Scientist: The target is the methylated-DNA-[protein]-cysteine S-methyltransferase DNA binding domain-containing protein.

Target sequence: MTTDFSFKEQVYELVKKIPRGKVLTYGQIAQALGRPRWSRQVGWALHQNEEGSGVPCHRVVNREGRLAPNFAFDGWKEQRRRLLEEGVEFSDEMHVDLSHSLQK

Starting minibinder: SNLSMDEAIEEAKRVAREGPVSEELKAFMFSMVEAAEASKEPRALAGFLEDMLGEPKYEEEVEENRIFTEFLRLLIQYLKQKQ

A model of the two together, with the target as the first chain:
Amino acid sequence: MTTDFSFKEQVYELVKKIPRGKVLTYGQIAQALGRPRWSRQVGWALHQNEEGSGVPCHRVVNREGRLAPNFAFDGWKEQRRRLLEEGVEFSDEMHVDLSHSLQK
Amino acid sequence: SNLSMDEAIEEAKRVAREGPVSEELKAFMFSMVEAAEASKEPRALAGFLEDMLGEPKYEEEVEENRIFTEFLRLLIQYLKQKQ
Repeated sequence: MTTDFSFKEQVYELVKKIPRGKVLTYGQIAQALGRPRWSRQVGWALHQNEEGSGVPCHRVVNREGRLAPNFAFDGWKEQRRRLLEEGVEFSDEMHVDLSHSLQK
Repeated sequence: SNLSMDEAIEEAKRVAREGPVSEELKAFMFSMVEAAEASKEPRALAGFLEDMLGEPKYEEEVEENRIFTEFLRLLIQYLKQKQ
């Protein structure tokens, strides 16, 4: 099924499907969209997301589970706060425990 | 770093304009130039881009990714000098 949506819009539509309490990595999103080498472009698309859009960008982490240092206004602490509220488990202050929370 | 702030951003724009990359990637690159030039927190944006560069090196073997990596380094160089 092919769409005319931009890569950015395709990223947002996929991220909207990540359930509360689960995360995906930038690489998983890129691969799911048929652009396995575009994980960095996924990151940029999420960085450009508008406040209030309803896209749960906080549910995206890097391949090690690391939070985004520059997420929203408070950086990784705000991303952590949102994920903790959703029941996501952490292996340390900045890393999601992917064994429990990674959507497969 | 051997480029001034102005040289880094102009070289980044040249790479985006002239690089043998897809039109879709060019659009990304120009949007990133706009964000870098307009940024009121250039250190934070530089940090975000540095995290982006932390991906495995094997991705640089594809020419488009190598060009994008070069572009990102130029933007980071620019952003670090705005402070």

All structures and outcomes here are computed predictions rather than measurements, and real binding may differ.

Is the binder's F48M variant predicted to bind better than the starting design?

Colleague: No, it is predicted to be comparable, so the start remains the baseline. Phenylalanine rests against the target's W44, H47 and N70. Methionine gives up N70 but still covers the two rings, which may be enough.

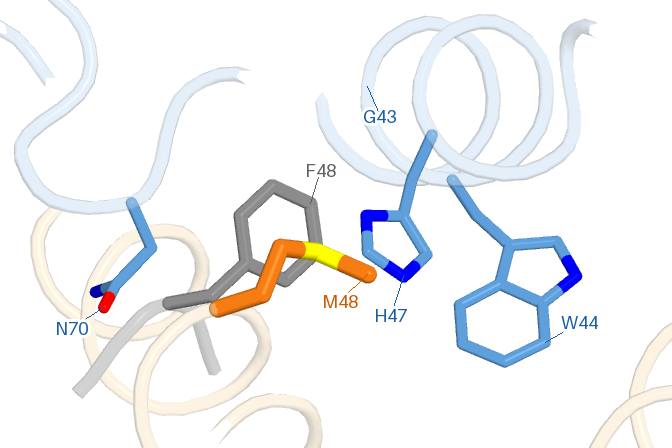
F48M beside target W44, H47 and N70, with the old side chain gray, the new one orange and target residues blue. Throughout, dashed lines are the polar contacts of just the one model drawn; the description keeps to bonds found in a majority of the models.

Scientist: How does the variant with E24Y, M32W and V62Y compare with the baseline in affinity?

Colleague: It is predicted to fall far short and is dropped. In the baseline, E24 forms a salt bridge with target R35 and leans on W38, while M32 meets target W44 and V62 meets target R37. The variant cannot be placed reliably, so its contacts are unknown and no single replacement can be blamed.

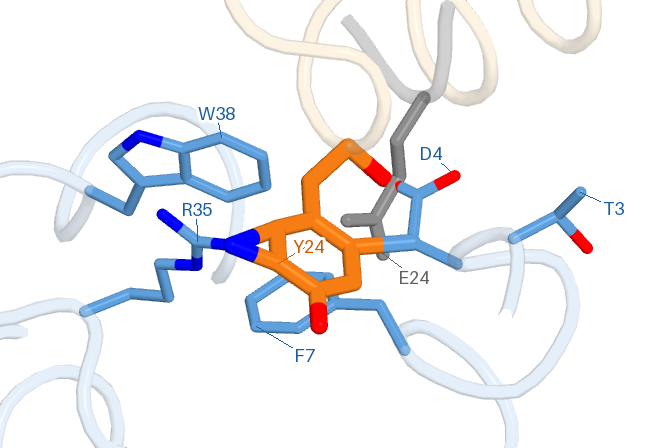
E24Y with target F7, R35 and W38.

Scientist: Do Y58L, F68Y and T69F together weaken or strengthen the association?

Colleague: They are expected to weaken it, so the baseline stays. Position 58 has no stable target contact either way. Tyrosine at 68 keeps target Q41 but loses R40, and phenylalanine at 69 trades a hydrogen bond to R40 for packing. Backbone hydrogen bonds to that arginine also shift, so disturbing its surroundings may be the cost.

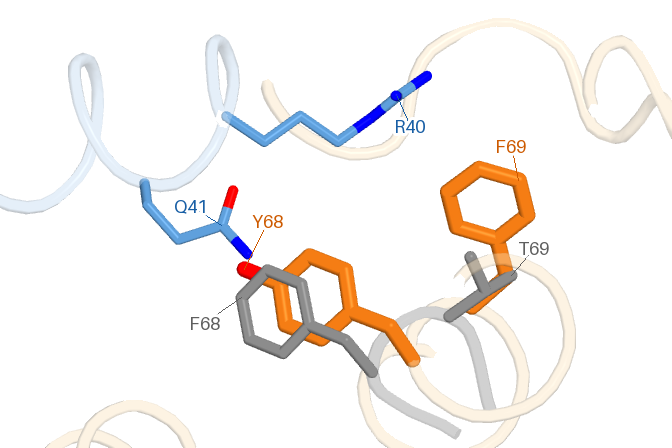
F68Y and T69F with target R40 and Q41.

Scientist: Is the N65T variant predicted to be the better binder?

Colleague: Yes, it is predicted better and becomes the baseline. Asparagine has a backbone hydrogen bond with target R40, whereas threonine only grazes R37 and R40. The contacts do not explain the gain.

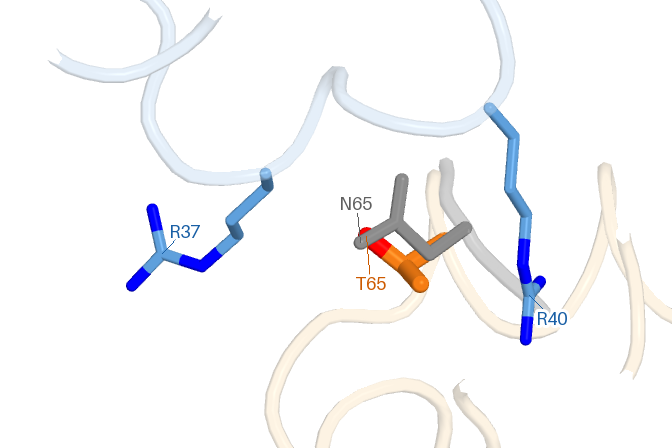
N65T with target R37 and R40.

Scientist: How does L53F compare with this baseline in affinity?

Colleague: Its predicted affinity is lower, so leucine stays. Both side chains, in binder helix 3, hardly reach target R40. The ring might fit poorly within the binder, but the interface offers no explanation.

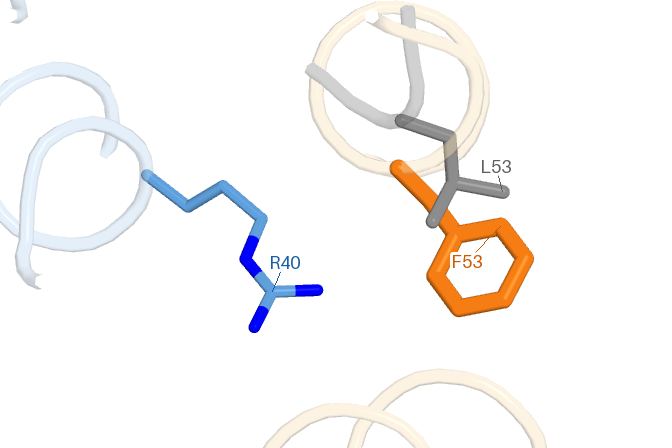
L53F with target R40.

Scientist: Does combining F28Y, F68A and T69S weaken or strengthen binding?

Colleague: It weakens predicted binding and is set aside. Tyrosine at 28 keeps the same target partners, F7, W38, Q41 and W44, and serine preserves the hydrogen bond to target R40. Alanine at 68, however, gives up packing against target R40 and Q41, and binder L25 loses target W38. The missing bulk at 68 is a plausible cause, though it is not isolated.

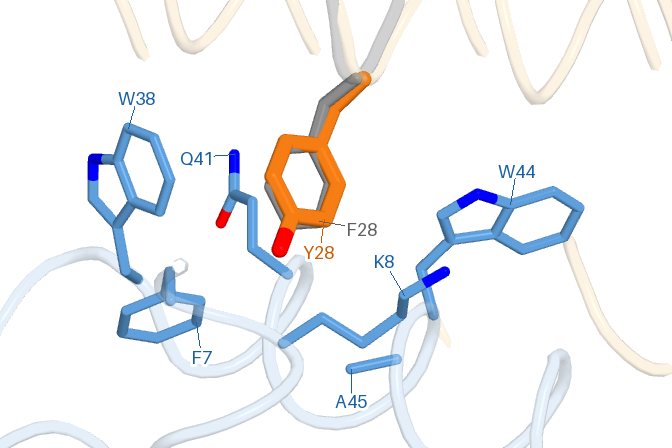
F28Y with target F7, W38, Q41 and W44.

Scientist: Is T65D predicted to bind better?

Colleague: No, it is predicted to be comparable, and threonine stays. Where threonine makes only glancing contact, aspartate gains a salt bridge with target R37 and a backbone hydrogen bond with R40. The cost of stripping water from the charges may cancel the benefit.

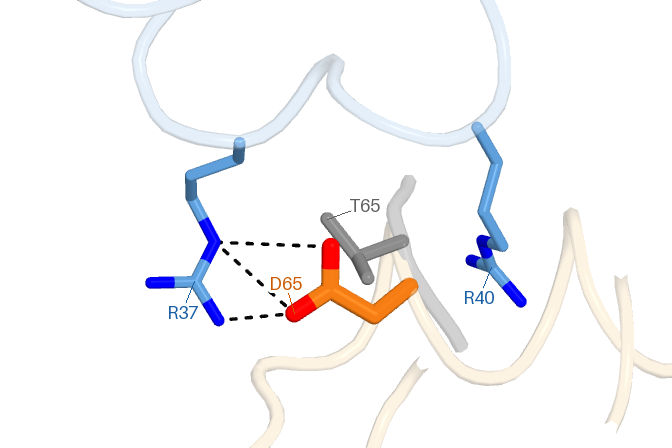
T65D with target R37 and R40.

Scientist: How does the affinity of M32L compare with the baseline's?

Colleague: It falls far short in the prediction, so methionine stays. Both residues touch target W44, but with leucine, other parts of binder helix 2 lose contact: L25 with target W38 and Q41, and F28 with target F7. Perhaps the flexible, unbranched methionine lets this helix settle in a way that leucine cannot.

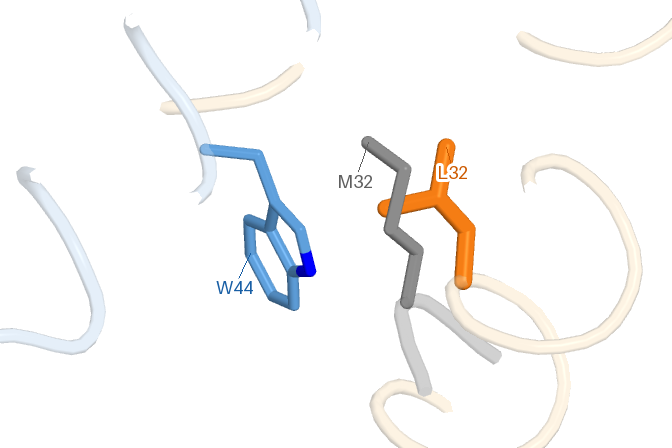
M32L with target W44.

Scientist: Do E24W, A44Y and E59K weaken or strengthen the association?

Colleague: They are expected to weaken it greatly and are not kept. In the baseline, E24 pairs with target R35, A44 has a backbone hydrogen bond with target N70, and E59 brushes target R40. No dependable bound arrangement emerges for the variant. Both variants with an aromatic residue at 24 fare badly, which hints that glutamate matters, but each carries other replacements.

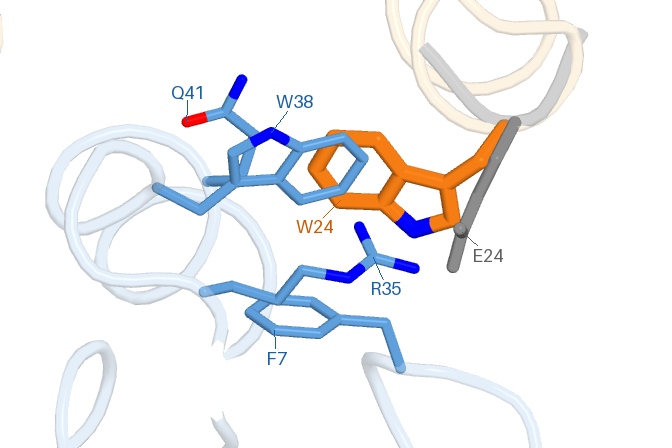
E24W laid onto the earlier design's pose, with target F7, R35, W38 and Q41.

Scientist: Is the D51Y variant predicted to be the better binder?

Colleague: Yes, it is predicted better and is carried forward. Aspartate, in binder helix 3, makes a salt bridge with target R66 and touches P69. Tyrosine lies against target Y26 and the loop residues N62, R66, L67, A68 and P69, hydrogen bonding to Y26 and to the backbone of N62 and R66. A ring tipped with a hydroxyl seems to suit this pocket by supplying both packing and polar bonds.

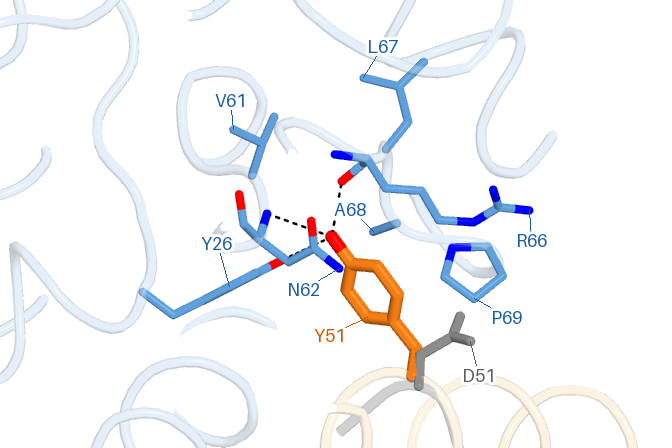
D51Y with target Y26, N62, R66, L67, A68 and P69.

Scientist: How does L45P compare with that baseline?

Colleague: Its predicted affinity matches closely, and leucine stays. Leucine touches target W44 and H47, while proline keeps only W44, with contacts both gained and lost elsewhere. Proline often disrupts helices, but may be tolerated this early in binder helix 3.

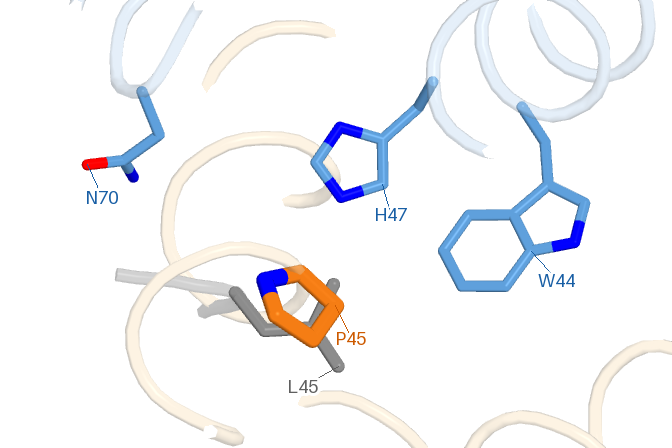
L45P with target W44, H47 and N70.

Scientist: Do M52L, E55M and P56G together weaken or strengthen binding?

Colleague: They strengthen predicted binding, and all three join the baseline. Leucine at 52 keeps target R40 and G43 and exchanges Y26 for W44. Position 55 gives up a salt bridge with target R63 to nestle against Y26, S39 and R40. Glycine at 56 just reaches target R40, where proline had no stable contact, and binder Y58 and E59 gain packing against target R63 and R37, respectively. Better nonpolar coverage may be responsible, but the credit belongs to the group.

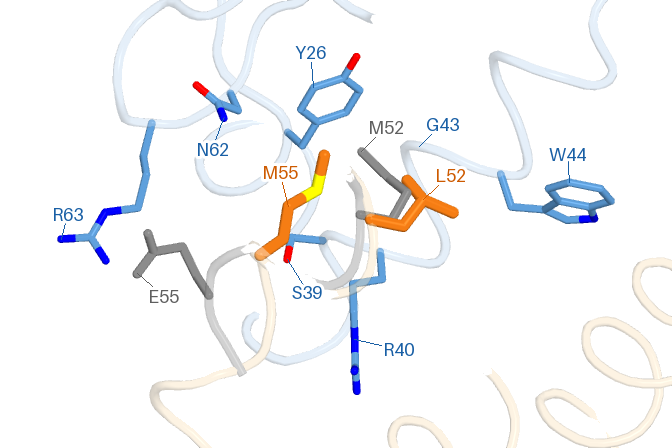
M52L and E55M with target Y26, S39, R40, G43, W44 and R63.

Scientist: Is S31N predicted to bind better?

Colleague: No, it is predicted to be comparable, so serine stays. Both residues hydrogen bond to target W44, so asparagine appears to do the same job.

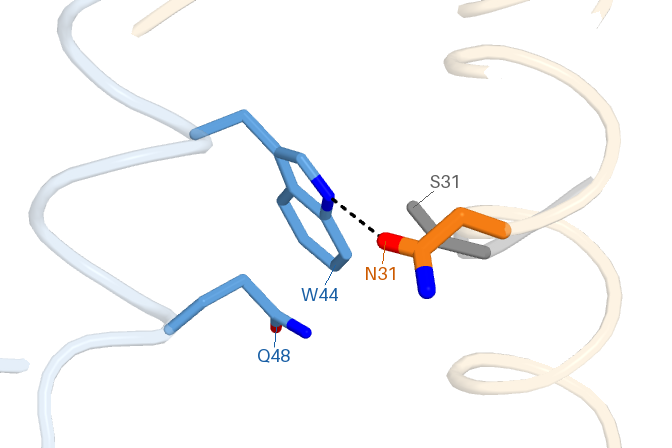
S31N with target W44 and Q48.

Scientist: How does the variant with F28I, A44L and F68L compare in affinity?

Colleague: It is computed to match the baseline closely and is not adopted. Isoleucine at 28 keeps target W38 and Q41 but loses F7 and W44. Position 44 still only skims target N70, and leucine at 68 preserves packing against target R40 and Q41. New polar bonds from binder E59 to target S39 and R40 may offset the losses.

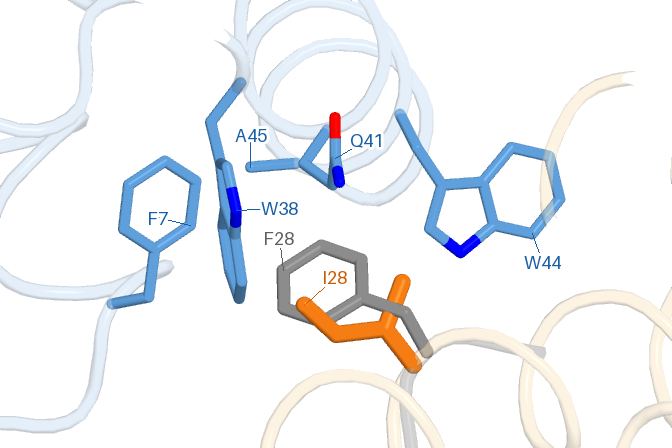
F28I with target F7, W38, Q41 and W44.

Scientist: Does S31H weaken or strengthen the association?

Colleague: It is expected to do neither, and serine again stays. Histidine retains the hydrogen bond to target W44 and adds packing against W44 and Q48. Extra surface here apparently buys little.

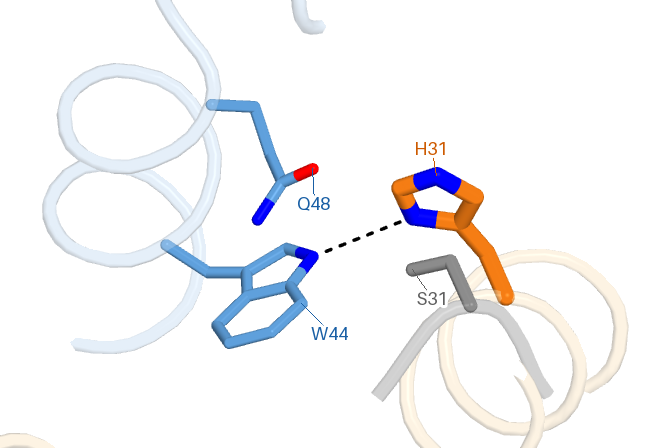
S31H with target W44 and Q48.

Scientist: Is the variant with M32W, G56W and T65E predicted to be the better binder?

Colleague: No, it is predicted far worse and is dropped. Tryptophan at 32 still meets target W44, and tryptophan at 56 presses on target R40. Glutamate at 65 swaps a backbone hydrogen bond with that arginine for a salt bridge and touches target R37. Meanwhile, binder L52, Y58 and E59 lose packing against target W44, R63 and R37, respectively. The large rings may crowd the interface, consistent with the sensitivity of position 32, but the effects cannot be separated.

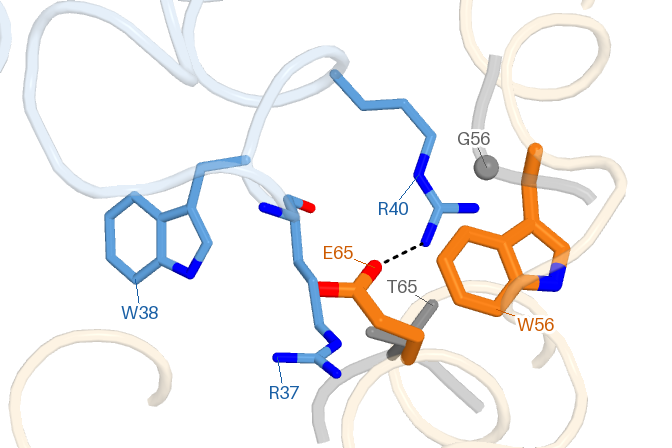
T65E and G56W with target R37, W38 and R40.

Scientist: How does the combination of S31F, Y51I and F68E compare with the baseline?

Colleague: Its predicted affinity is far lower, so none is kept. Phenylalanine at 31 loses the hydrogen bond to target W44. Isoleucine at 51 retains only target P69 from tyrosine's whole network. Glutamate at 68 forms a salt bridge with target R40 and a hydrogen bond with Q41, but binder L25 loses target W38 and Q41. Emptying the tyrosine's pocket probably contributes, although the other replacements may too.

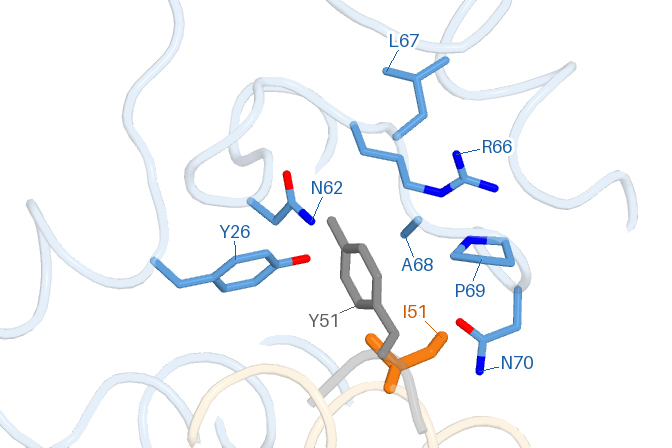
Y51I with target Y26, N62, R66 and P69.

Scientist: Does Y58D weaken or strengthen binding?

Colleague: It does neither in the prediction, and tyrosine stays. This binder loop position lies against target R63 either way, with a salt bridge replacing a hydrogen bond. The arginine seems to accept either partner.

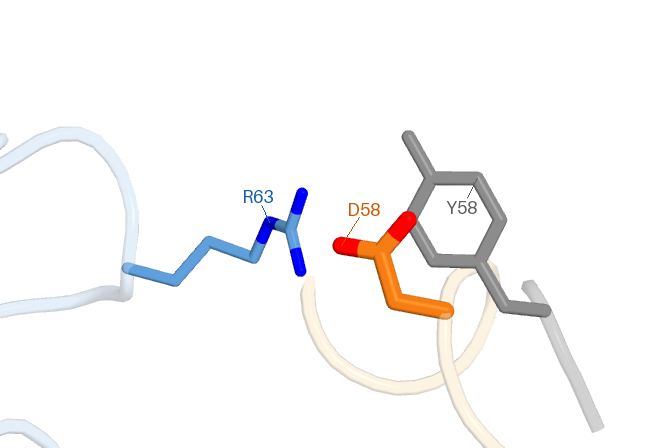
Y58D with target R63.

Scientist: Which design comes out best overall?

Colleague: The one carrying N65T, D51Y, M52L, E55M and P56G. It is predicted to bind far better than the start, with a confidently modelled interface.

Final sequence: SNLSMDEAIEEAKRVAREGPVSEELKAFMFSMVEAAEASKEPRALAGFLEYLLGMGKYEEEVEETRIFTEFLRLLIQYLKQKQ

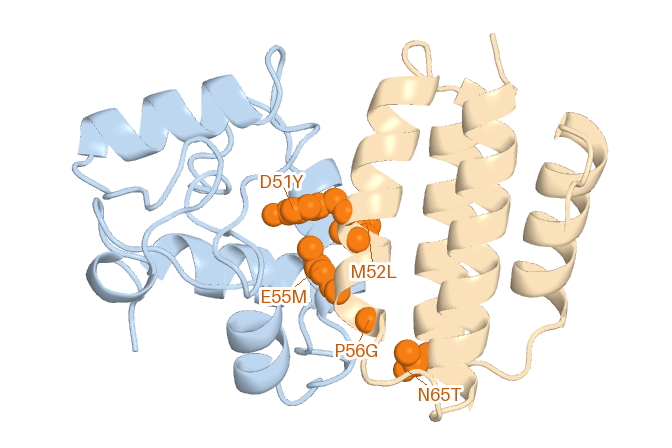
The final complex, with the target pale blue, the binder pale orange and side chains that differ from the start as orange spheres.

Scientist: What does this target want from a binder?

Colleague: The predictions favor a nonpolar cradle around target W44, supplied by binder F28, M32, A35, L45, F48, L49 and L52. Methionine is preferred at 32, while 45 and 48 allow some variation. Binder position 31 accepts serine, asparagine or histidine, each hydrogen bonding to that tryptophan. Nearby, binder E24 pairs with target R35, and L25 covers target W38 and Q41.

They also favor tyrosine at binder position 51, filling the pocket between target Y26 and the loop from N62 to P69. Around target R40, they favor binder L52, M55 and G56 as a set, threonine or aspartate at 65, phenylalanine or leucine at 68, and threonine at 69, although the evidence at 68 and 69 comes only from combined replacements.

The predictions argue against leucine at binder position 32 and phenylalanine at 53, and, less directly, against losing E24 or Y51 or adding several large rings at once. Extra salt bridges to the target's arginines bring no dependable predicted gain, so a side chain's fit appears to matter more than its charge alone.